Notebook: single-residue changes in a nanobody against an HNH nuclease domain-containing protein

The target is an HNH nuclease domain-containing protein from Streptomyces.

Target sequence, numbered from the first residue shown: MGGVSFAPVPDFPRYTVCSDGTLYGWKYARPLKPKRDAGGYLQVDLADRGRRRSVRMHTIVLEAFVGVRPDGREAAHLDGNPTNNDVSNLAWVTHAENIAHRAAHGTKVRGERFWSARLTSDKVRELRRRHTAGESAQSMADEFGVSRHSAWKAATGRSWKHVQ

Starting nanobody, numbered sequentially along the chain, not by an antibody scheme: QVQLQESGGGLVQSGGSLRLSCAASRNILSFLFMGWYRQAPGNQRELVASITNLVITDYVDSVKGRFTISRDIAENTVYLQMNSLNPEDTAVYYCKGMQPRRGGQYDYWGKGTQVTVSS

Backbone model:
Amino acid sequence: MGGVSFAPVPDFPRYTVCSDGTLYGWKYARPLKPKRDAGGYLQVDLADRGRRRSVRMHTIVLEAFVGVRPDGREAAHLDGNPTNNDVSNLAWVTHAENIAHRAAHGTKVRGERFWSARLTSDKVRELRRRHTAGESAQSMADEFGVSRHSAWKAATGRSWKHVQ
Amino acid sequence: QVQLQESGGGLVQSGGSLRLSCAASRNILSFLFMGWYRQAPGNQRELVASITNLVITDYVDSVKGRFTISRDIAENTVYLQMNSLNPEDTAVYYCKGMQPRRGGQYDYWGKGTQVTVSS
Repeated sequence: MGGVSFAPVPDFPRYTVCSDGTLYGWKYARPLKPKRDAGGYLQVDLADRGRRRSVRMHTIVLEAFVGVRPDGREAAHLDGNPTNNDVSNLAWVTHAENIAHRAAHGTKVRGERFWSARLTSDKVRELRRRHTAGESAQSMADEFGVSRHSAWKAATGRSWKHVQ
Repeated sequence: QVQLQESGGGLVQSGGSLRLSCAASRNILSFLFMGWYRQAPGNQRELVASITNLVITDYVDSVKGRFTISRDIAENTVYLQMNSLNPEDTAVYYCKGMQPRRGGQYDYWGKGTQVTVSS
């Protein structure tokens, strides 16, 4: 039986999202129940003192644990099940990759095929080492397949704060 | 495995103060939620005060302004400072920690510490 990581929802820190896709509000001792939208995706409405956001669970999980959406990317469920929001089942992918993935949905795909361009804890450690050695954020972004902003945030510790 | 141990209870006069401690055997940042509960004879156990891993606190109305929940990460301990105590605060006080887990969540409870407030 494994543990889960948890992190604040960006811009809504009174909500906590878990790496298995579970969401908690600060007043409740049990998980919030998402609604299923017309596409079969789990969706939640976030609210904090007049600030509101309606958003799919997979997007929140990726934003909290991986980082902001890279330009031109969309959230995808790697096993094709739109209710499985474990972070290990999620990736930021291009539209073309998402179309190809849905076509191949009947076979399980290891995350490494779609995950090669996304950051991991080991890649973040390497990215930070190169940043300290003077490598530019753009160069690292190109190699790691993320936006320059995402590379810069990871390199400077503004994201992935749980990784050393 | 995870153990929570309360201390600091006892007998105190009305208007007095006590500070309860809950020592955890595990890093308290691993709990999404920690809280103090109390149970008086004949009553159900009730949440008194809670603190999240983001230091968001909440209190039941009857203790607002009198009780303060806090934590010390270095000591792995959660505290409940109880001021202006009255006899209605008499109860066994329990510490709870909650960890999210695959397939659900785990709730961990201490054994409790008695607080008795005499008139």

No binding was measured for any design here; the structures and the effects of every change are computed predictions.

1. The first variant carried R102G, a change in CDR3 of the binder. It ranked worse than the baseline, at this point the starting design, so R102 stayed. In the baseline, R102 formed a salt bridge with target D86 and a backbone-to-backbone hydrogen bond with target G2. With G102, the model gave no placement reliable enough to read contacts from. Glycine has no charge to offer D86, which probably accounts for part of the predicted loss.

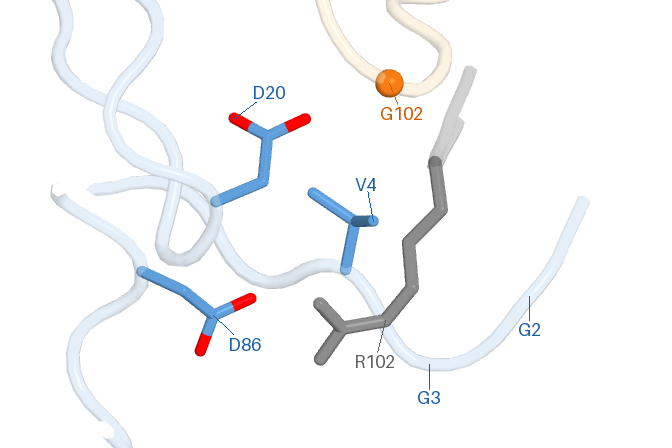
R102G in close-up, with the old side chain in gray, the new one in orange and target residues G2, G3, V4, D20 and D86 in blue. In every panel, a dashed line is a polar contact in that particular model; the text follows the consensus of the predictions, so the two can differ.

2. The next variant made the change N53T in CDR2. It was predicted to be tolerated, ranking level with the baseline, and N53 was kept. The asparagine had rested against target F6, and the threonine did the same. Both side chains are small and polar, so the swap may simply have altered too little to matter.

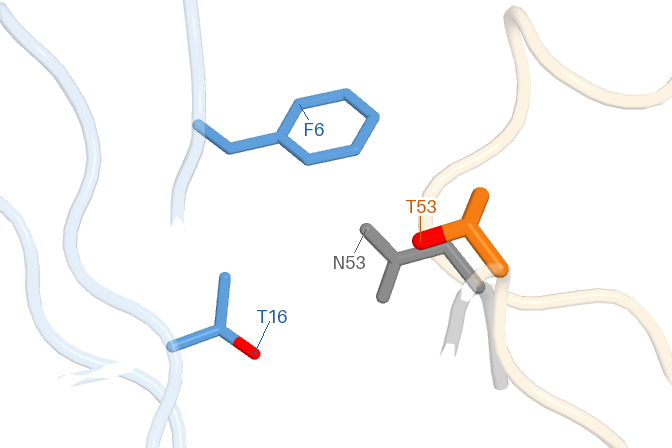
N53T in close-up, with target residues F6 and T16.

3. R102M returned to the CDR3 arginine, this time with a long, uncharged side chain. The change was predicted to be damaging, and the baseline kept R102. Again the salt bridge to target D86 and the backbone hydrogen bond to target G2 were the contacts at stake, and again the variant's pose was too uncertain to show what replaced them. Methionine keeps much of arginine's length but not its charge, so length alone was apparently not enough.

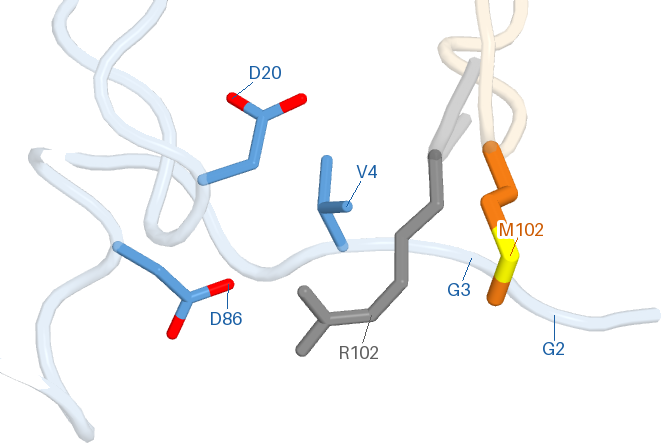
R102M in close-up, with target residues G2, G3, V4, D20 and D86.

4. P100T changed another CDR3 position. This variant ranked worse, and P100 remained in the baseline. The proline had sat against target V4, F6, C18 and Y24, a largely nonpolar group. No dependable position was predicted for T100, so its contacts are unknown. Threonine brings a polar hydroxyl to these mostly nonpolar neighbors, which may be part of the cost.

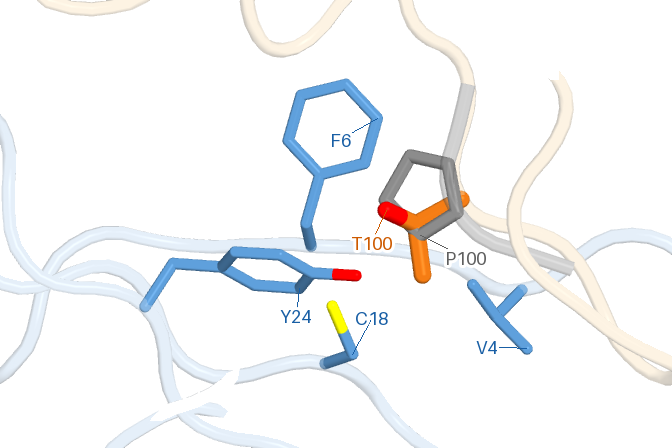
P100T in close-up, the variant laid onto the earlier design's pose, with target residues V4, F6, C18 and Y24.

5. In CDR2, T57P replaced a threonine with a proline. The variant ranked about even with the baseline, so the change was predicted to be tolerated but was not adopted. T57 had made only a marginal approach to target W26, and P57 held no lasting contact with the target. With so little interaction there to begin with, little was probably available to lose.

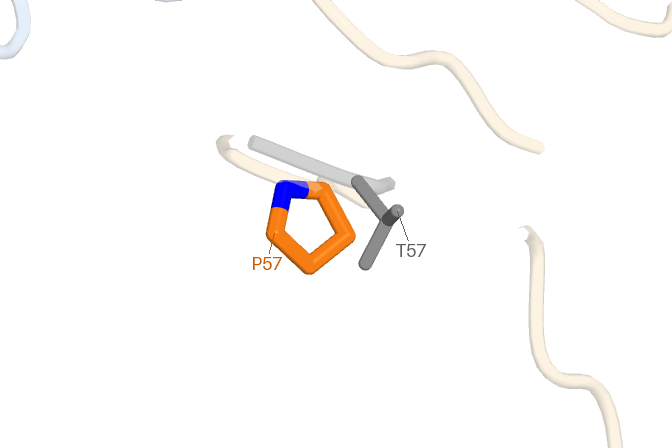
T57P in close-up, where no target residue is close enough to be drawn.

6. L54A shortened a CDR2 side chain. It was predicted to be strongly advantageous, ranking far better than the baseline, and A54 was adopted into a new baseline. Leucine had touched target P8, and the smaller alanine still did. Elsewhere, the binder's F33 gained a contact with target A29. Those contacts alone do not explain so large a gain; one possibility is that a smaller side chain is simply easier to accommodate here.

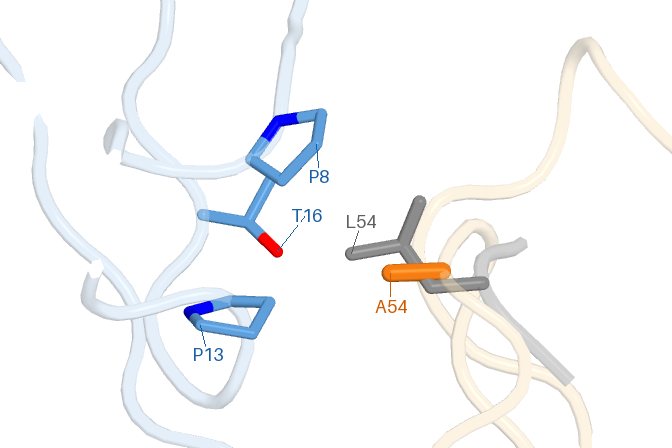
L54A in close-up, with target residues P8, P13 and T16.

7. L32M exchanged one nonpolar side chain for another in CDR1. The variant ranked worse than the new baseline, and L32 was retained. Oddly, the predicted contacts did not change: leucine and methionine both lay against target F6, T16 and Y24. The contact pattern therefore gives no reason for the loss. Methionine is longer and unbranched, so a difference in shape is possible, but the model does not show it directly.

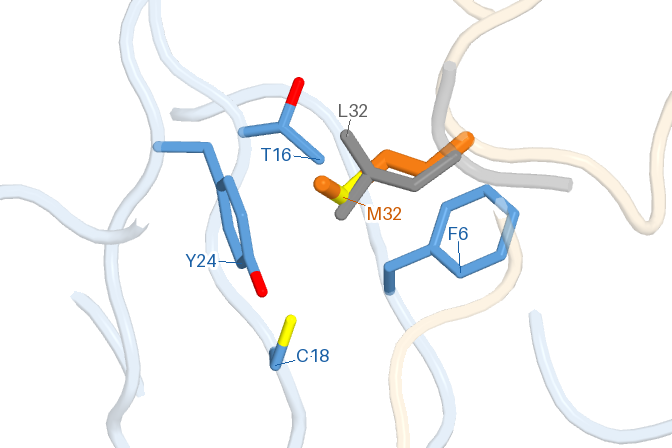
L32M in close-up, with target residues F6, T16, C18 and Y24.

8. R101S removed a positive charge from CDR3, next door to R102. The change was predicted to be tolerated, with no real shift in rank, and R101 stayed in the baseline. The arginine had rested against target G2; the serine only grazed target V4 and D20. The charge and length of R101 seem to have contributed little, unlike those of a residue engaged in a salt bridge.

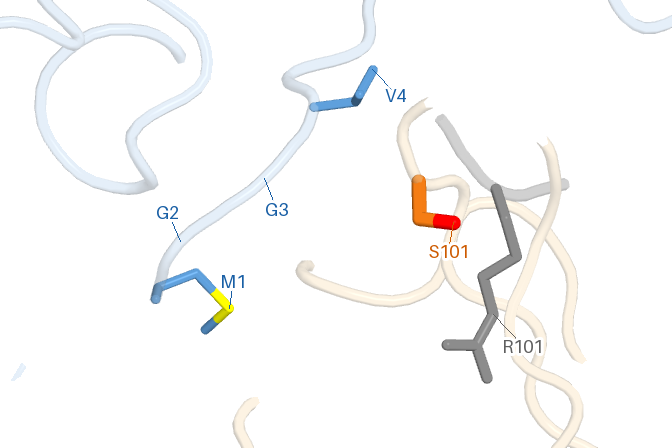
R101S in close-up, with target residues M1, G2, G3 and V4.

9. F33V swapped an aromatic side chain in CDR1 for a small branched one. It was predicted to be severely damaging, and F33 was kept. The phenylalanine had lain against target A29, whereas V33 met target Y28 instead. T52 also gained contact with Y28, but the wider interface thinned: A54 lost target P8, D58 lost target W26, and Q105 lost its hydrogen bond to the backbone of A29. Valine lacks the size and the aromatic ring of phenylalanine, a likely source of the trouble.

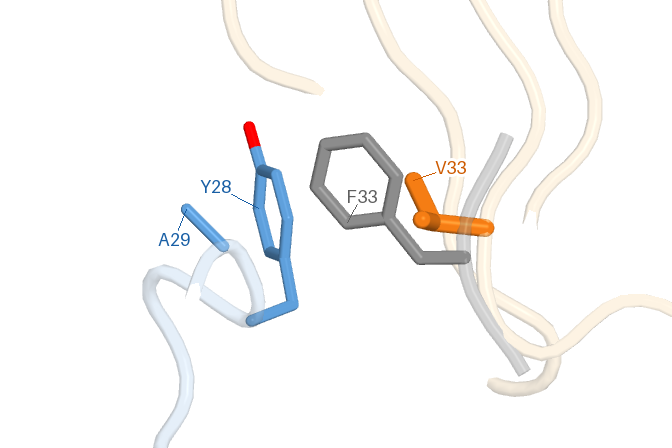
F33V in close-up, with target residues Y28 and A29.

10. A54I put a bulky, branched side chain at the CDR2 position now occupied by alanine. This variant ranked far worse, and A54 remained. Alanine had sat against target P8; isoleucine lost that contact and came only faintly near target P13 and Y28. Extra nonpolar surface therefore brought no useful contact in the model. Size is the simplest suspect, since leucine had also ranked below alanine at this position.

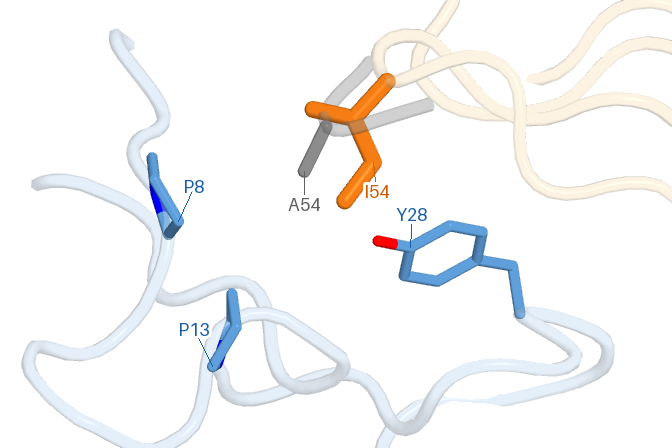
A54I in close-up, with target residues P8, P13 and Y28.

11. P100F placed a large aromatic side chain in CDR3. The change was predicted to be highly damaging, so the baseline held on to P100. By this stage the proline was in contact with target V4, F6 and C18. The model could not settle F100 convincingly, leaving its own contacts unreadable. Phenylalanine is nonpolar, so polarity cannot be the objection here; its greater bulk may be.

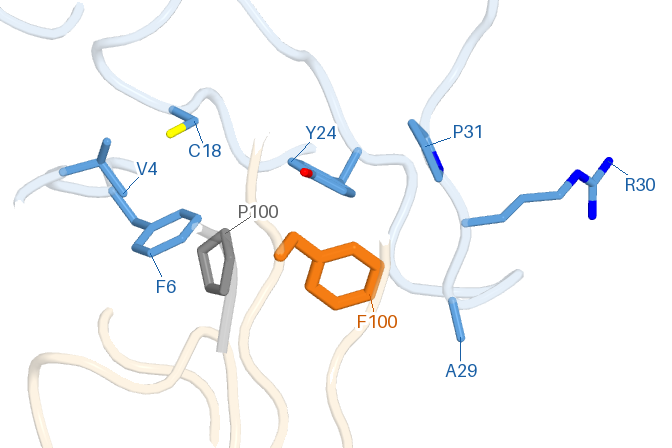
P100F in close-up, with target residues V4, F6, C18, Y24, A29, R30 and P31.

12. R101N tested a shorter, uncharged but polar side chain in CDR3. It ranked much the same as the baseline and was not taken up. Where R101 had rested on target G2, N101 made only slight approaches to target G2, G3, V4 and D20. The binder's framework residue L47 gained a contact with target Y28, without any visible benefit in rank. As with serine, losing the arginine's charge appeared to cost little.

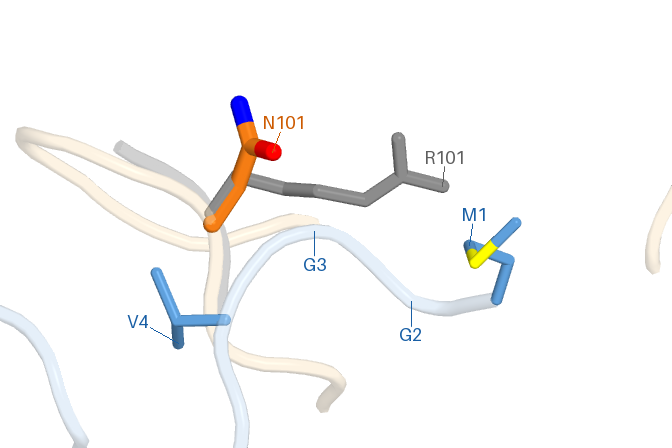
R101N in close-up, with target residues M1, G2, G3 and V4.

13. L32Y introduced an aromatic ring and a hydroxyl into CDR1. The variant ranked far worse, and L32 was retained. Leucine's contacts with target F6, T16 and Y24 were those put at risk, but the predicted position of Y32 was too unsure to say which survived. Tyrosine is larger and more polar than leucine, and either difference could have counted against it.

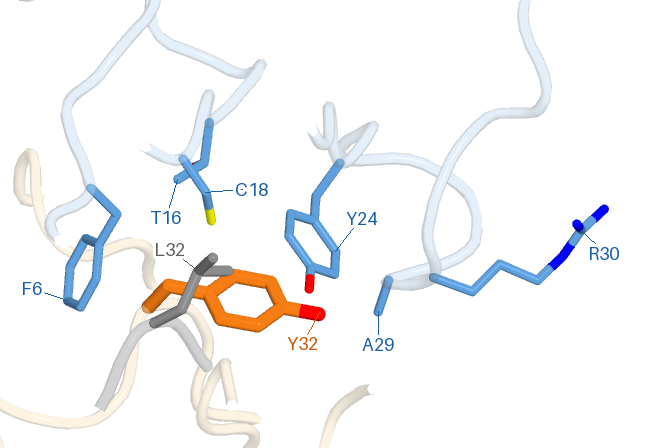
L32Y in close-up, with target residues F6, T16, C18, Y24, A29 and R30.

14. N53H set a larger, aromatic and still polar side chain in CDR2. The change was predicted to be advantageous, and H53 joined A54 in the baseline. Asparagine had touched only target F6. Histidine kept that contact, added target A7, P8 and T16, and formed a hydrogen bond with T16. A54 lost its contact with P8, yet the variant still ranked better. Histidine's size and polarity together plausibly explain the broader contact.

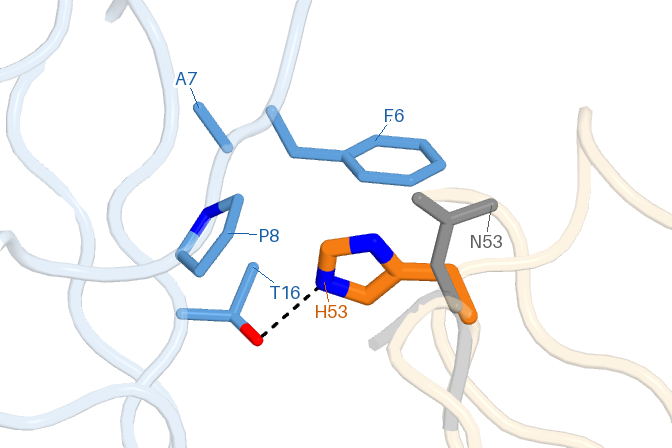
N53H in close-up, with target residues F6, A7, P8 and T16.

15. I56Q exchanged a nonpolar CDR2 side chain for a polar one. It was predicted to be very damaging, and I56 stayed. The isoleucine had been in contact with target R14 and W26. Glutamine kept R14 and picked up P13, but lost W26, while A54 regained its contact with P8. Those gains evidently did not compensate. A polar side chain is probably a poorer partner for the large aromatic surface of W26.

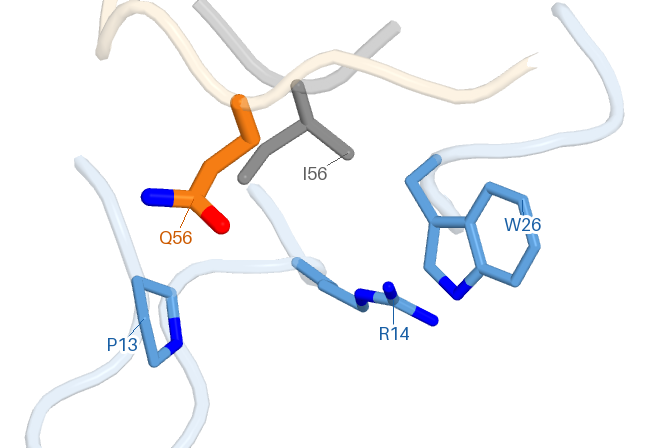
I56Q in close-up, with target residues P13, R14 and W26.

16. G103E gave a CDR3 glycine a long, negatively charged side chain. The variant ranked worse, so G103 was left in place. The glycine had made no more than a passing approach to target D20, and E103 found no stable contact with the target. Almost no direct interaction was lost, so the contacts do not explain the result. A side chain may be unwelcome where glycine had none.

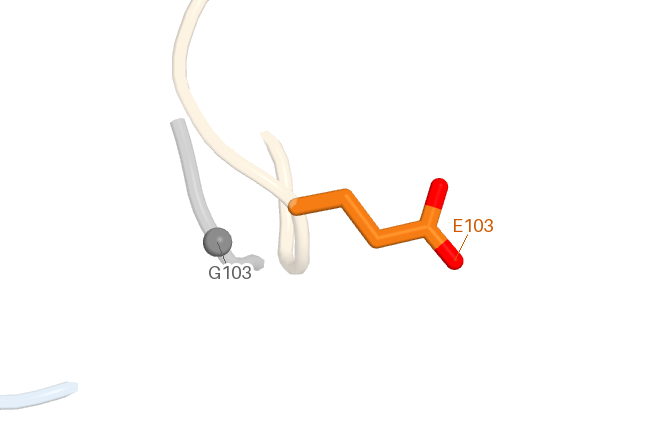
G103E in close-up, where no target residue is close enough to be drawn.

17. F33W enlarged the aromatic side chain in CDR1. It was predicted to be advantageous, and W33 entered the baseline beside H53 and A54. Phenylalanine had rested against target Y28 and A29. Tryptophan kept both contacts, and its side chain added a hydrogen bond to the backbone of target W26. A larger aromatic ring system that can also hydrogen-bond seems well suited to this spot.

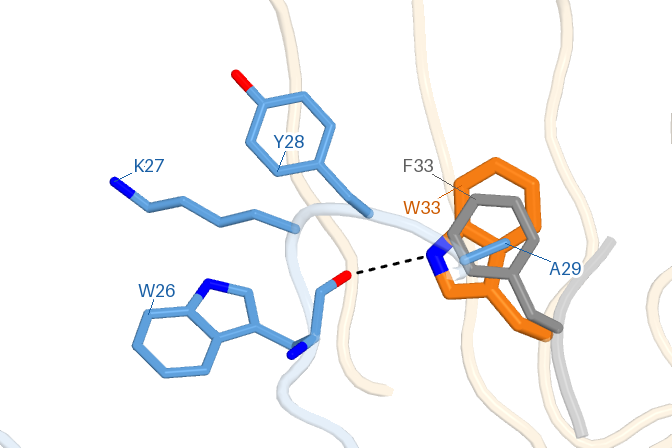
F33W in close-up, with target residues W26, K27, Y28 and A29.

18. G103L placed a nonpolar side chain at the CDR3 glycine. The change was predicted to be strongly damaging, and G103 was kept. As before, the glycine had only skirted target D20, and no trustworthy pose emerged for L103. Leucine is uncharged, so charge cannot be the general problem at this position. The added bulk is a more consistent explanation, though the uncertain pose cannot confirm it.

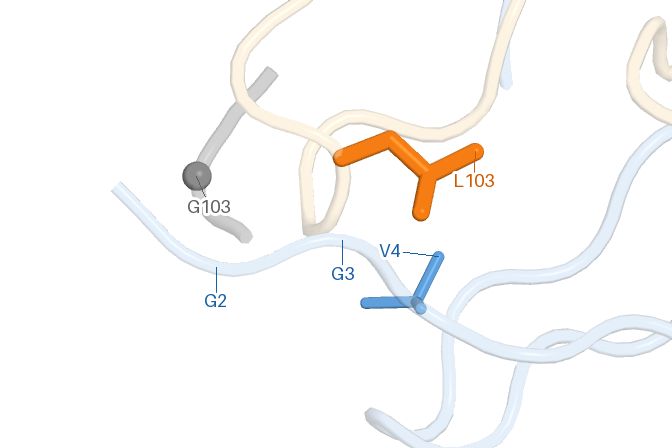
G103L in close-up, the variant laid onto the earlier design's pose, with target residues G2, G3 and V4.

The overall best design was therefore the one carrying F33W/N53H/L54A, predicted to rank far better than the starting nanobody.

Best design, numbered as before: QVQLQESGGGLVQSGGSLRLSCAASRNILSFLWMGWYRQAPGNQRELVASITHAVITDYVDSVKGRFTISRDIAENTVYLQMNSLNPEDTAVYYCKGMQPRRGGQYDYWGKGTQVTVSS

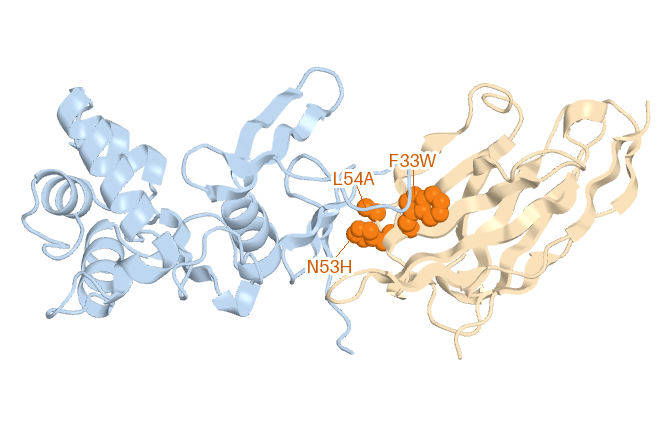
The whole final complex, with the target in pale blue, the binder in pale orange and the side chains that differ from the start shown as orange spheres.

What this target wants from a binder

The predictions favor a largely nonpolar interface held in place by a few polar contacts. In CDR1, position 33 favored a large aromatic side chain: tryptophan ranked above phenylalanine, and valine far below it. W33 met target Y28 and A29 and hydrogen-bonded to the backbone of W26. Position 32 favored leucine against F6, T16 and Y24; methionine and tyrosine both ranked lower, although methionine's contacts looked the same.

In CDR2, position 53 favored histidine, which reached F6, A7, P8 and T16, over the smaller asparagine and threonine. Position 54 favored alanine over leucine and isoleucine, so bulk is best avoided there. Position 56 favored nonpolar isoleucine, facing P13, R14 and W26 in the final model, over polar glutamine.

In CDR3, position 100 favored compact, nonpolar proline beside V4, F6 and C18, over both threonine and phenylalanine. Position 102 favored arginine, whose positive charge faced D86; neither uncharged replacement matched it. Position 103 favored glycine, and side chains there are best avoided. Positions 57 and 101 looked more permissive in the few changes tried. M98 and Q105 also touched the target, with Q105 hydrogen-bonding to Y24 and to the backbone of A29, but neither was varied, so their importance remains open.